A small alanine on a helix lies at the heart of this site on a BioF2-like acetyltransferase domain-containing protein from Nitrobacteraceae, with an acidic loop nearby. The binder is a nanobody (VHH). Every structure and outcome here comes from computation, and nothing has been measured.

Target sequence: MPSGKIAEILCGEIVTLARSCRAQLIVLKEFPARYRPVLDCFVRRGFARAPSMPMTALNIEHDDFDAYMQNALPRSARWQLRKKFKATDGEAIALTVTDDARDAVDEIYPLYLQVFDRSKFRFEKLTADYLRRLGSDMKDKVRFFIWRRGGKVIAFSLCMVEGDSLFWEYVGLDYGVALDLHLYYYTIRDMMNWAIANGYRWLRSTGLSYEPKFRMRHDLDPLDLYVRLRSPLPNAIFRLLLPWIVPARYDKTLRKFANYREVW

Starting nanobody: QVQLVESGGGLVQAGGSLRLSCAASGFTSGIRLMNWFRRAPGKEREFVAAIFPKSGLIFYTDSVQGRFTISRDHAKNTVSLQMNSLRPEDTAVYYCAARVSERGRRFEYWGQGTRVTVSA

Backbone model:
């Protein structure tokens, strides 16, 4: 069945379902922008399309991180990264990549909280039990990157794999050492080299920390929301207002990306 | 002509060892990454081990960590996989792969594979 036909059927069924549940608001979220032509049927049914905070993506076109720095980054960025890595490479930091972090959850969860508590947007907080269950329920898709120094966990990343992509979903850092060891960039280097070794061609990540990703030549990977209110007049007003209240409009860093236009 | 040739496969009992070799010839550019992959009967090809020659960075898949050792001989342009404590689930065709970059273009080369069978 063509994807346009599927979208038309879903659009009709979702509106019918919302009516039967007496829902005042329908929100469909996190659709890749490539689906805009297919999902236009929602707009015709009174939905407003608006951007979510976009994801980011880096196409892995080089065979190691050093080649990436040499060929894809400006000289000043390359020099700064090499300086940071020289400072940190002398530390005995060990990386383990596993699909089951149950034994490490008590160590990694506090690091997650350090990053979460510093976030401006604290809407969706993971639990330690969620992390435990990923290893049992999604073993083929989940990859935990765990960095240890002297046996102590100092950073972790929760990643997912799908097709040719490594998705960087969550990060935890020990902020007692993170800045001195440049852990944010150090972990990206290790993840990219791991992705290259495993044959992945994309490093994709959530829509936070845009400035470092811009500096590292990531592109935006836009996401859309489709929103509709039940009542026609309030919905018409809402459709006019929505483009002006979405957070993506007010993030100064997003405008720096070469493909910023695609967000809209 | 660029070529990768695997050798060292065979039949071994569980708990035994094998050493696979991959000889690389015909490369005009430095090899940036050398890998071992395997394909078990009825399964998709999976990553086993990798070495980045320049940095010396090594990765293993979780199921072989501590049992397999990847190494490289710079002079002979070969990569080896020492497989110890073999299990029946290690039974697969093992492939060597190499990547080079030349003038910004990525080239990936594969060997024909060598069969490893681990009997119970």
């Amino acid at each position: 069945m063509p994807s346009g036909k599927i979208a038309e059927i879903l659009c009709g069924e979702i509106v019918t379902l919302a009516r039967s549940c007496r829902a005042q608001l329908i929100v469909l979220k996190e659709f890749p922008a490539r689906y805009r032509p297919v999902l236009d049927c929602f707009v015709r049914r009174g939905f407003a399309r608006a951007p979510s905070m976009p994801m980011t993506a880096l196409n892995i076109e080089h065979d190691d991180f050093d080649a990436y720095m040499q060929n894809a980054l400006p000289r000043s960025a390359r020099w700064q990264l090499r300086k940071k890595f020289k400072a940190t490479d002398g530390e005995a930091i060990a990386l383990t990549v596993t699909d089951d972090a149950r034994d490490a959850v008590d160590e990694i969860y506090p690091l997650y909280l350090q990053v979460f508590d510093r976030s401006k947007f604290r809407f969706e907080k993971l639990t330690a039990d969620y992390l435990r269950r990923l290893g049992s329920d999604m073993k083929d898709k989940v990859r935990f990157f765990i960095w240890r120094r002297g046996g102590k966990v100092i950073a972790f990343s929760l990643c997912m794999v799908e097709g040719d992509s490594l998705f960087w979903e969550y990060v935890g850092l020990d902020y007692g050492v993170a800045l001195d060891l440049h852990l944010y960039y150090y972990t990206i280097r290790d993840m990219m080299n791991w992705a290259i070794a495993n044959g992945y061609r994309w490093l994709r990540s959530t829509g936070l920390s845009y400035e470092p990703k811009f500096r590292m030549r990531h592109d935006l990977d836009p996401l859309d929301l489709y929103v509709r209110l039940r009542s026609p007049l309030p919905n018409a007003i809402f459709r006019l207002l929505l483009p002006w209240i979405v957070p993506a409009r007010y993030d100064k860093t997003l405008r720096k990306f070469a493909n910023y236009r695609e967000v809209w | 002509q660029v070529q990768l040739v695997e050798s060292g496969g065979g039949l071994v009992q569980a708990g035994g060892s094998l050493r696979l070799s991959c000889a690389a010839s015909g490369f005009t550019s430095g090899i940036r990454l050398m890998n071992w992959f395997r394909r078990a009967p009825g399964k998709e090809r999976e990553f086993v081990a990798a070495i980045f020659p320049k940095s010396g960075l090594i990765f293993y898949t979780d199921s072989v960590q501590g049992r397999f050792t990847i190494s490289r001989d710079h002079a002979k342009n070969t990569v080896s996989l020492q497989m110890n404590s073999l299990r029946p689930e290690d039974t697969a065709v093992y492939y060597c792969a190499a990547r080079v970059s030349e003038r910004g273009r990525r080239f990936e080369y594969w060997g024909q594979g060598t069969r490893v069978t681990v009997s119970a």

Numbering is sequential along each chain and follows no antibody scheme. The target's helix presents Asn193, Trp194, Ile196 and that alanine, Ala197, and its loops supply Ile60 to Asp64 and Gly199 to Arg201. At the start, binder Phe47, Phe52 and Phe59 rest against the helix, while binder Arg32 and Ser101 meet the acidic loop. Each round changes the current lead, which begins as the starting nanobody.

## Round 1: Positions 102 and 107

With E102L and F107Y, predicted affinity decreases, and the starting design remains the current lead. Neither original CDR3 residue holds a steady contact with the target, and the variant cannot be placed reliably, so the contacts do not explain the drop.

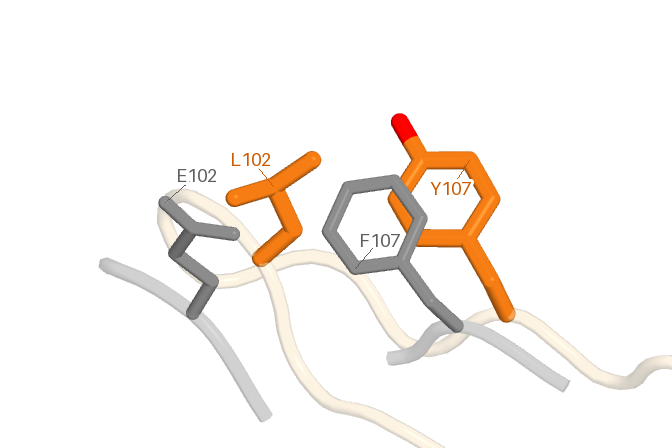
E102L and F107Y are shown with old side chains gray and new ones orange; target residues, blue in these close-ups, are too distant to appear here. The close-ups each come from a single predicted structure, whose polar contacts are dashed; the discussion ignores those that don't recur across predictions.

## Round 2: All three CDRs

R32M, F52S, L57T and S101K give a variant expected to be a much weaker binder, and it is dropped. In the lead, binder Arg32 forms a salt bridge with target Asp64, binder Ser101 hydrogen-bonds to target Asp63, and binder Phe52 and Leu57 lie against the helix. The variant has no dependable pose. Losing both polar links and hydrophobic cover is a plausible cause, though no single change can be blamed.

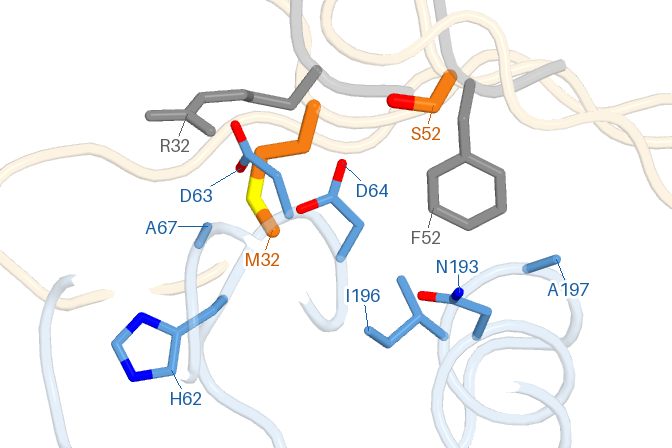
F52S and R32M appear with target Asp63, Asp64, Asn193, Ile196 and Ala197.

## Round 3: CDR2 and CDR3

After K54S, R99G, E102R and F107Y, predicted affinity increases, and this variant becomes the current lead. Binder Ser54 replaces a salt bridge to target Asp66 with hydrogen bonds to Asp64 and Asp66. Binder Gly99 gives up the arginine's contacts with target Asp63 and Ile196. Binder Arg102 now hydrogen-bonds to target His62 and, through its backbone, to target Arg201. Binder Tyr107 settles against target Ala197 and Gly199 and bonds to the Ala197 backbone, a link that binder Asn35 loses.

The whole pose shifts, so the credit belongs to the set. F107Y was also part of round 1, which suggests that its companions matter.

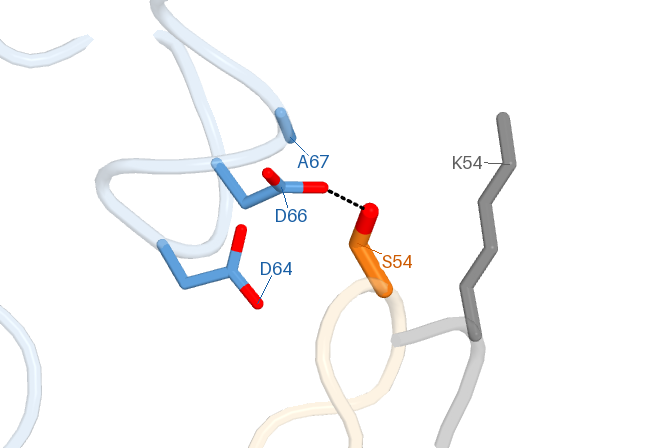
K54S is shown near target Asp64, Asp66 and Ala67, with the old binder laid onto the new pose.

## Round 4: Mostly CDR2

Together, A50I, P53K, S55K and R103N are predicted to be very harmful, and none is kept. In the lead, binder Ala50 grazes target Ala197, while binder Pro53, Ser55 and Arg103 engage target Asp63, Asp64 and Glu61 respectively. The variant's placement is uncertain. Lysines might seem suited to an acidic loop, but losing the proline could reshape CDR2, and isoleucine could crowd the helix.

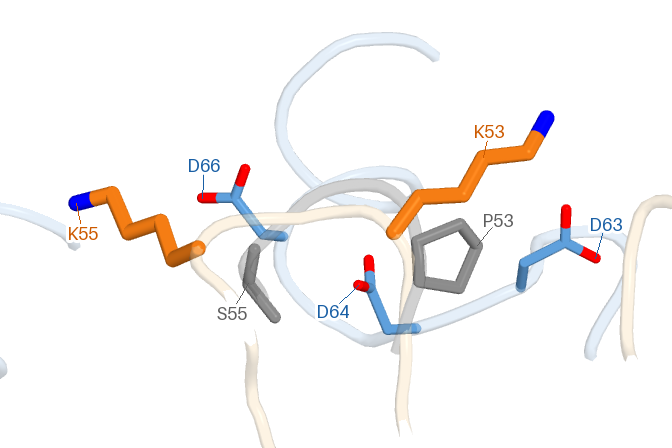
S55K and P53K are overlaid on the earlier pose beside target Asp63, Asp64 and Asp66.

## Round 5: Asparagine at 106

Predicted affinity is lower with R106N, so the arginine stays. Binder Arg106 hydrogen-bonds to the backbone of target Ile60, His62 and Tyr200, tying the site's two loops together. Asparagine keeps the Tyr200 bond and adds one to target Arg201, but no longer reaches the other loop. That bridge appears to be worth more than relief from the positive charge of nearby Arg201.

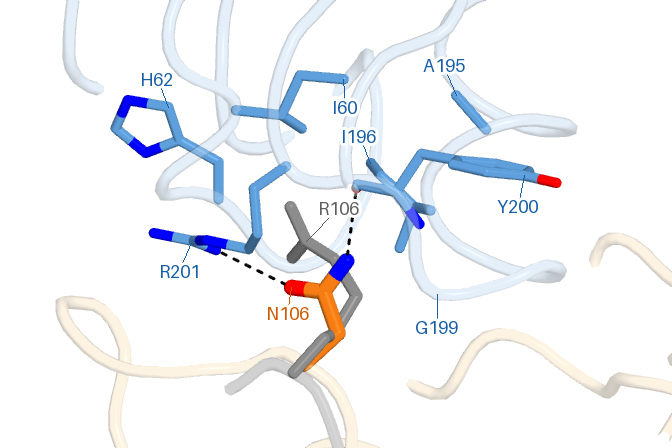
R106N is drawn among target Ile60, His62, Tyr200 and Arg201.

## Round 6: Lysine at 54

S54K, which restores the starting residue, is superior by the score and is carried forward. Binder Ser54 had hydrogen bonds to target Asp64 and Asp66, whereas the lysine only brushes Asp64. Elsewhere, binder Asp62 gains a hydrogen bond to target Thr98. The local contacts do not account for the gain, although a positive charge near the acidic loop may help at a distance.

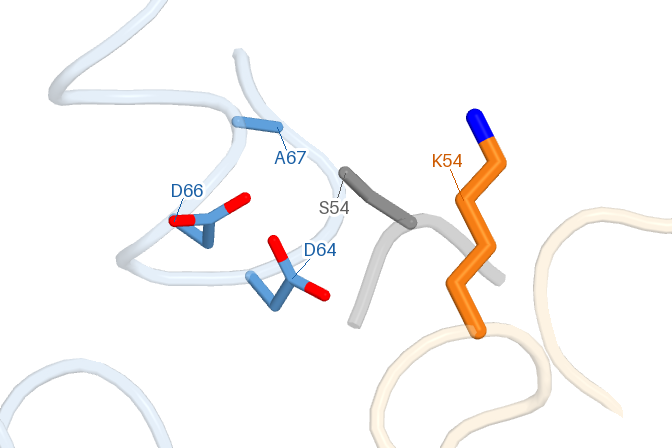
S54K appears beside target Asp64, Asp66 and Ala67.

## Round 7: Lysine at 106

With R106K, predicted affinity decreases sharply, and the current lead stands. No reliable pose is found for the variant. Lysine keeps the charge but lacks arginine's flat guanidinium group, which can donate hydrogen bonds in several directions. Charge alone therefore seems insufficient to hold the backbone of target Ile60, His62 and Tyr200.

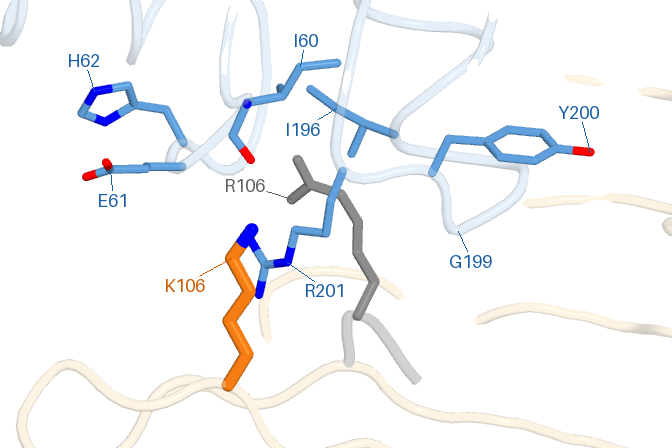
R106K is laid onto the earlier pose among target Ile60, His62, Tyr200 and Arg201.

## Round 8: Position 55 and CDR3

The combination of S55E, G99R, R103G and Y107F is far inferior by the score and is set aside. Of these binder residues, only Tyr107 has substantial contacts in the lead, and phenylalanine lacks the hydroxyl that presumably bonds to the backbone of target Ala197. The new glutamate could also be repelled by the acidic loop, and arginine at 99 may not fit the shifted pose. Without a trustworthy model of the complex, these remain possibilities.

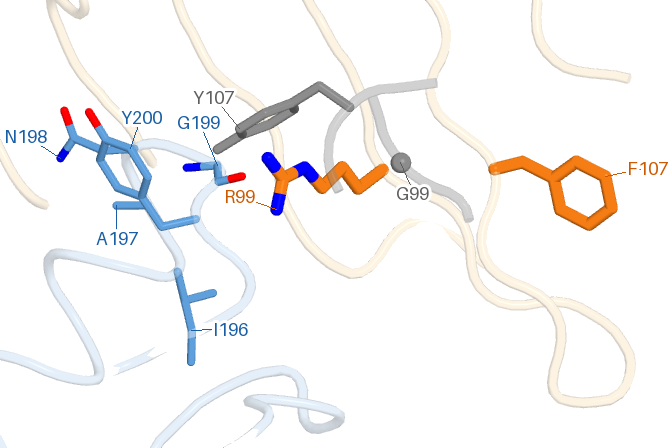
Y107F and G99R are superimposed on the earlier pose near target Ile196, Ala197 and Gly199.

## Round 9: Positions 52, 55, 102 and 104

F52Y, S55I, R102L and G104N make predicted affinity much lower, and the lead is unchanged. Binder Phe52 fits against target Asp64, Asn193, Ile196 and Ala197, where an added hydroxyl may be hard to accommodate. Binder Arg102 and Gly104 both bond to target Arg201 through their backbones, and replacing the glycine may disturb that loop shape. The variant cannot be positioned with confidence.

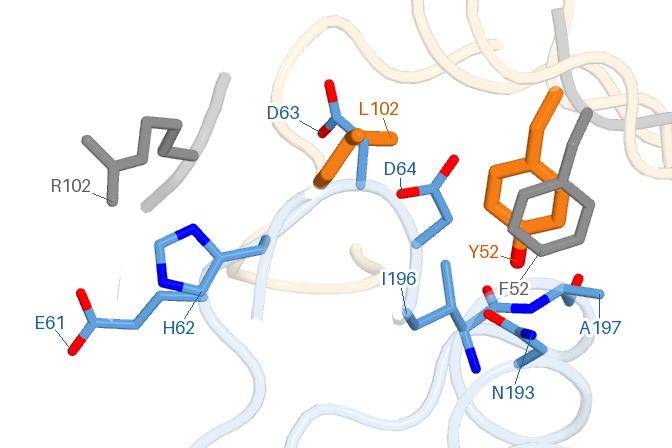
F52Y and R102L are placed on the earlier pose with target Glu61 to Asp64, Asn193, Ile196 and Ala197.

## Round 10: Positions 59 and 106

The pair F59T and R106A is predicted to be strongly harmful and is discarded. Binder Phe59 covers target Asn193 and Trp194 in the lead, and binder Arg106 spans the two target loops. Both replacements are much smaller, so support is probably lost in both places, and no convincing pose emerges.

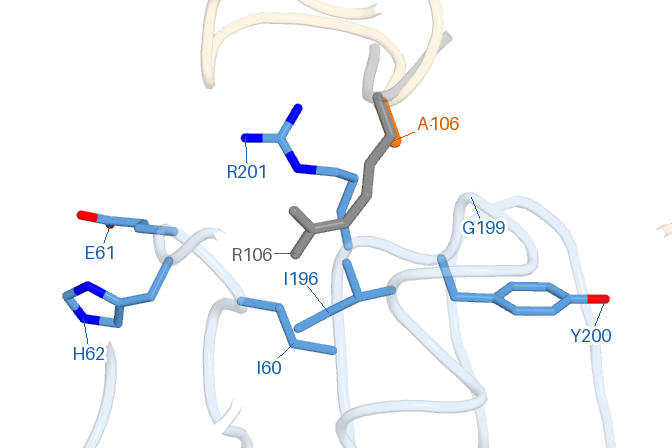
R106A is shown with target Ile60, His62, Ile196 and Tyr200.

## Round 11: Positions 50, 52, 102 and 105

A variant carrying A50R, F52Y, R102S and R105Y is expected to be a far weaker binder and is not kept. Binder Ala50 and Phe52 both sit against target Ala197 in the lead, leaving what looks like little room for an arginine. Binder Arg102 and Arg105 touch only target Arg201. The new pose is unresolved, and although F52Y again accompanies a large drop, it is never tested alone.

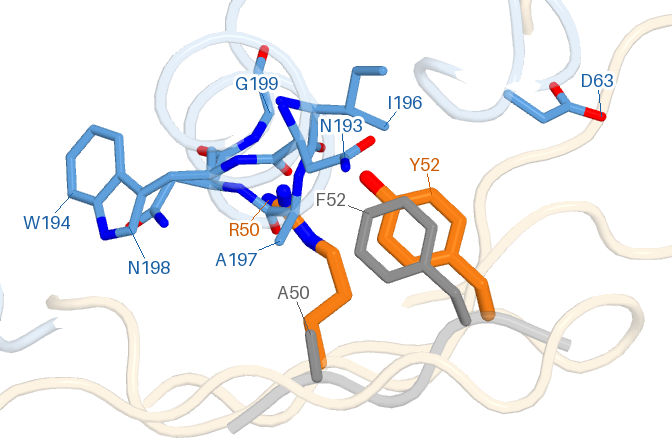
F52Y and A50R are overlaid on the earlier pose by target Asn193, Trp194, Ile196 and Ala197.

## Round 12: Positions 102 and 105

Predicted affinity is higher with R102L and R105H, and both enter the current lead. Binder Leu102 keeps the backbone hydrogen bond to target Arg201 and now lies along target Glu61, His62 and Asp63. Even charged residues offer nonpolar surface that a leucine can cover. Binder His105 makes no lasting contact, where the arginine had lightly touched target Arg201.

Added packing, reduced charge repulsion or both could explain the gain. The result also suggests that R102L was not the main problem in round 9.

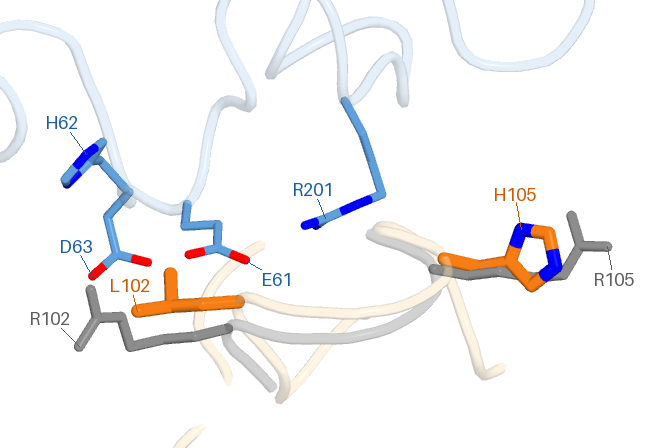
R102L and R105H appear with target Glu61, His62, Asp63 and Arg201.

## Round 13: Leucine at 106

R106L is far inferior by the score, and arginine is retained. The leucine rests against target Ile196, Gly199 and Arg201, but the hydrogen bonds to the backbone of target Ile60, His62 and Tyr200 are gone. Alongside the asparagine and lysine variants, this suggests that the position needs both reach and arginine's arrangement of donors.

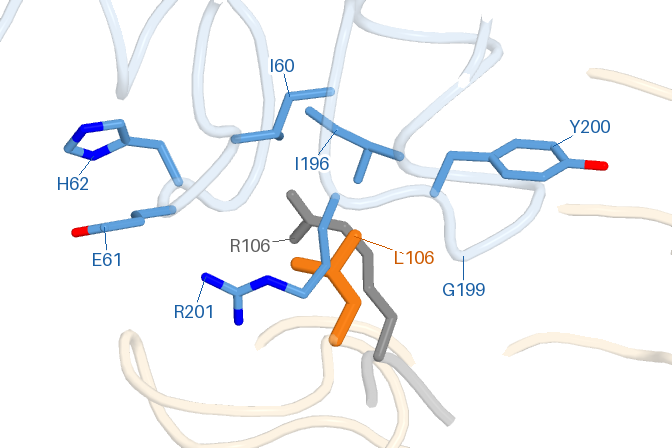
R106L is drawn among target Ile60, His62, Ile196, Gly199 and Arg201.

## Round 14: Across the interface

On making R32K, F59T, L102D and Y107A, predicted affinity decreases greatly, so the lead holds. The variant has no credible placement. Shrinking binder Phe59 and Tyr107 removes aromatic rings from around target Ala197, and binder Asp102 would put a negative charge beside target Glu61 and Asp63. Lysine may also fail to reproduce the salt bridge from binder Arg32 to target Asp63. Any of these could contribute.

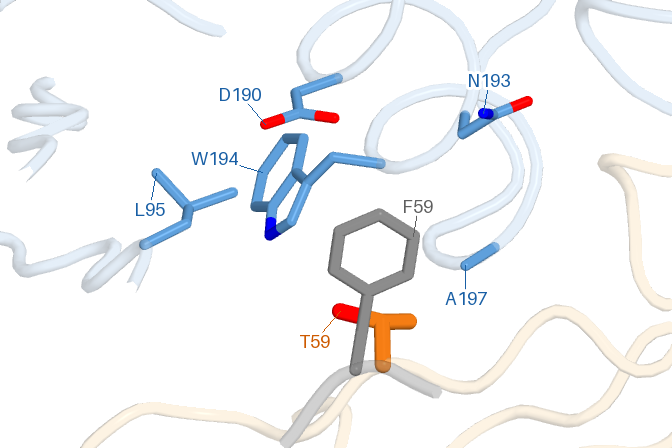
F59T is laid onto the earlier pose near target Leu95, Asn193, Trp194 and Ala197.

## Round 15: Positions 32, 57, 102 and 103

R32Y, L57T, L102R and R103G are predicted to be harmful as a set and are left behind. Binder Tyr32 still touches target Asp63 but cannot form the salt bridge, and binder Thr57 only skims target Asn193. Binder Arg102 and Gly103 hold no steady contacts, so the leucine's packing and the salt bridge to target Glu61 disappear. New contacts from binder Leu33, Asn35 and Ser101 apparently do not compensate.

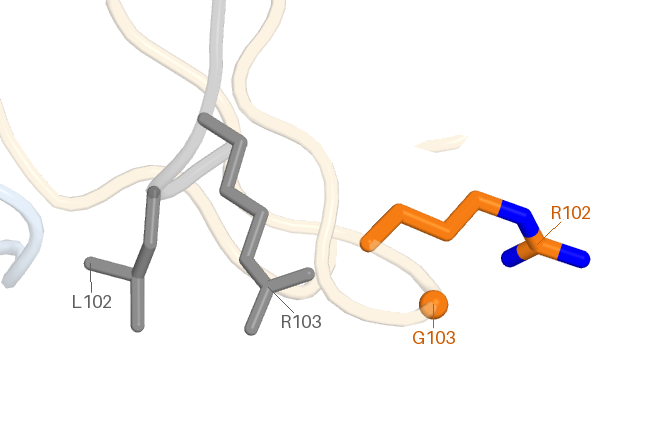
L102R and R103G are shown with the old binder laid onto the new pose and no target residue near enough to draw.

## Round 16: Positions 33, 55, 57 and 103

With L33P, S55P, L57M and R103K, predicted affinity is much lower, and the changes are not adopted. In the lead, binder Leu57 rests on target Asn193 and binder Arg103 pairs with target Glu61, while binder Leu33 and Ser55 make only glancing contact. The variant's pose is unreliable. Prolines restrict the backbone, so they may distort CDR1 and CDR2 even from positions that hardly touch the target.

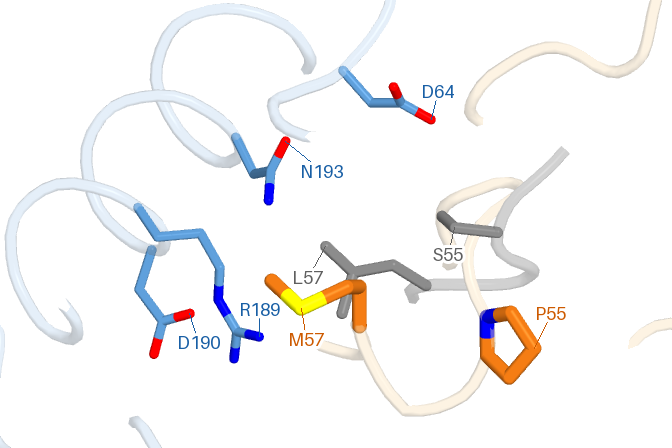
L57M and S55P appear near target Asp64, Arg189, Asp190 and Asn193.

## The final design

The best design is the one from round 12. It differs from the start by R99G, E102L, R105H and F107Y, has a confidently modelled interface, and is expected to be a much stronger binder. It contains both changes that lowered predicted affinity in round 1, so their effect appears to depend on the rest of CDR3.

Final sequence: QVQLVESGGGLVQAGGSLRLSCAASGFTSGIRLMNWFRRAPGKEREFVAAIFPKSGLIFYTDSVQGRFTISRDHAKNTVSLQMNSLRPEDTAVYYCAAGVSLRGHRYEYWGQGTRVTVSA

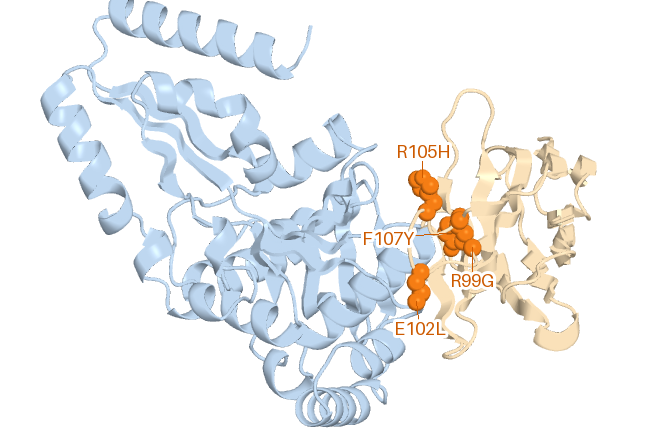
The final complex has the target in pale blue and the binder in pale orange, with side chains that differ from the start as orange spheres.

## What this target wants

The predictions favor a hydrophobic surface over the target helix around Ala197, made of binder Phe47, Phe52, Leu57 and Phe59, a small Ala50, and a Tyr107 that also bonds to the target backbone. Along the acidic loop they favor binder Arg32 and Arg103 for salt bridges, Leu102 for packing, and lysine over serine at 54. The backbone of binder residues 102 and 104 holds target Arg201.

The clearest preference is for binder Arg106, which bridges the two target loops and outscores asparagine, lysine and leucine in single changes. Most other preferences rest on grouped changes and are less certain. With that caution, the predictions argue against shrinking the aromatic residues, adding bulk at binder position 50, facing the acidic loop with acidic side chains, and introducing prolines into CDR1 or CDR2.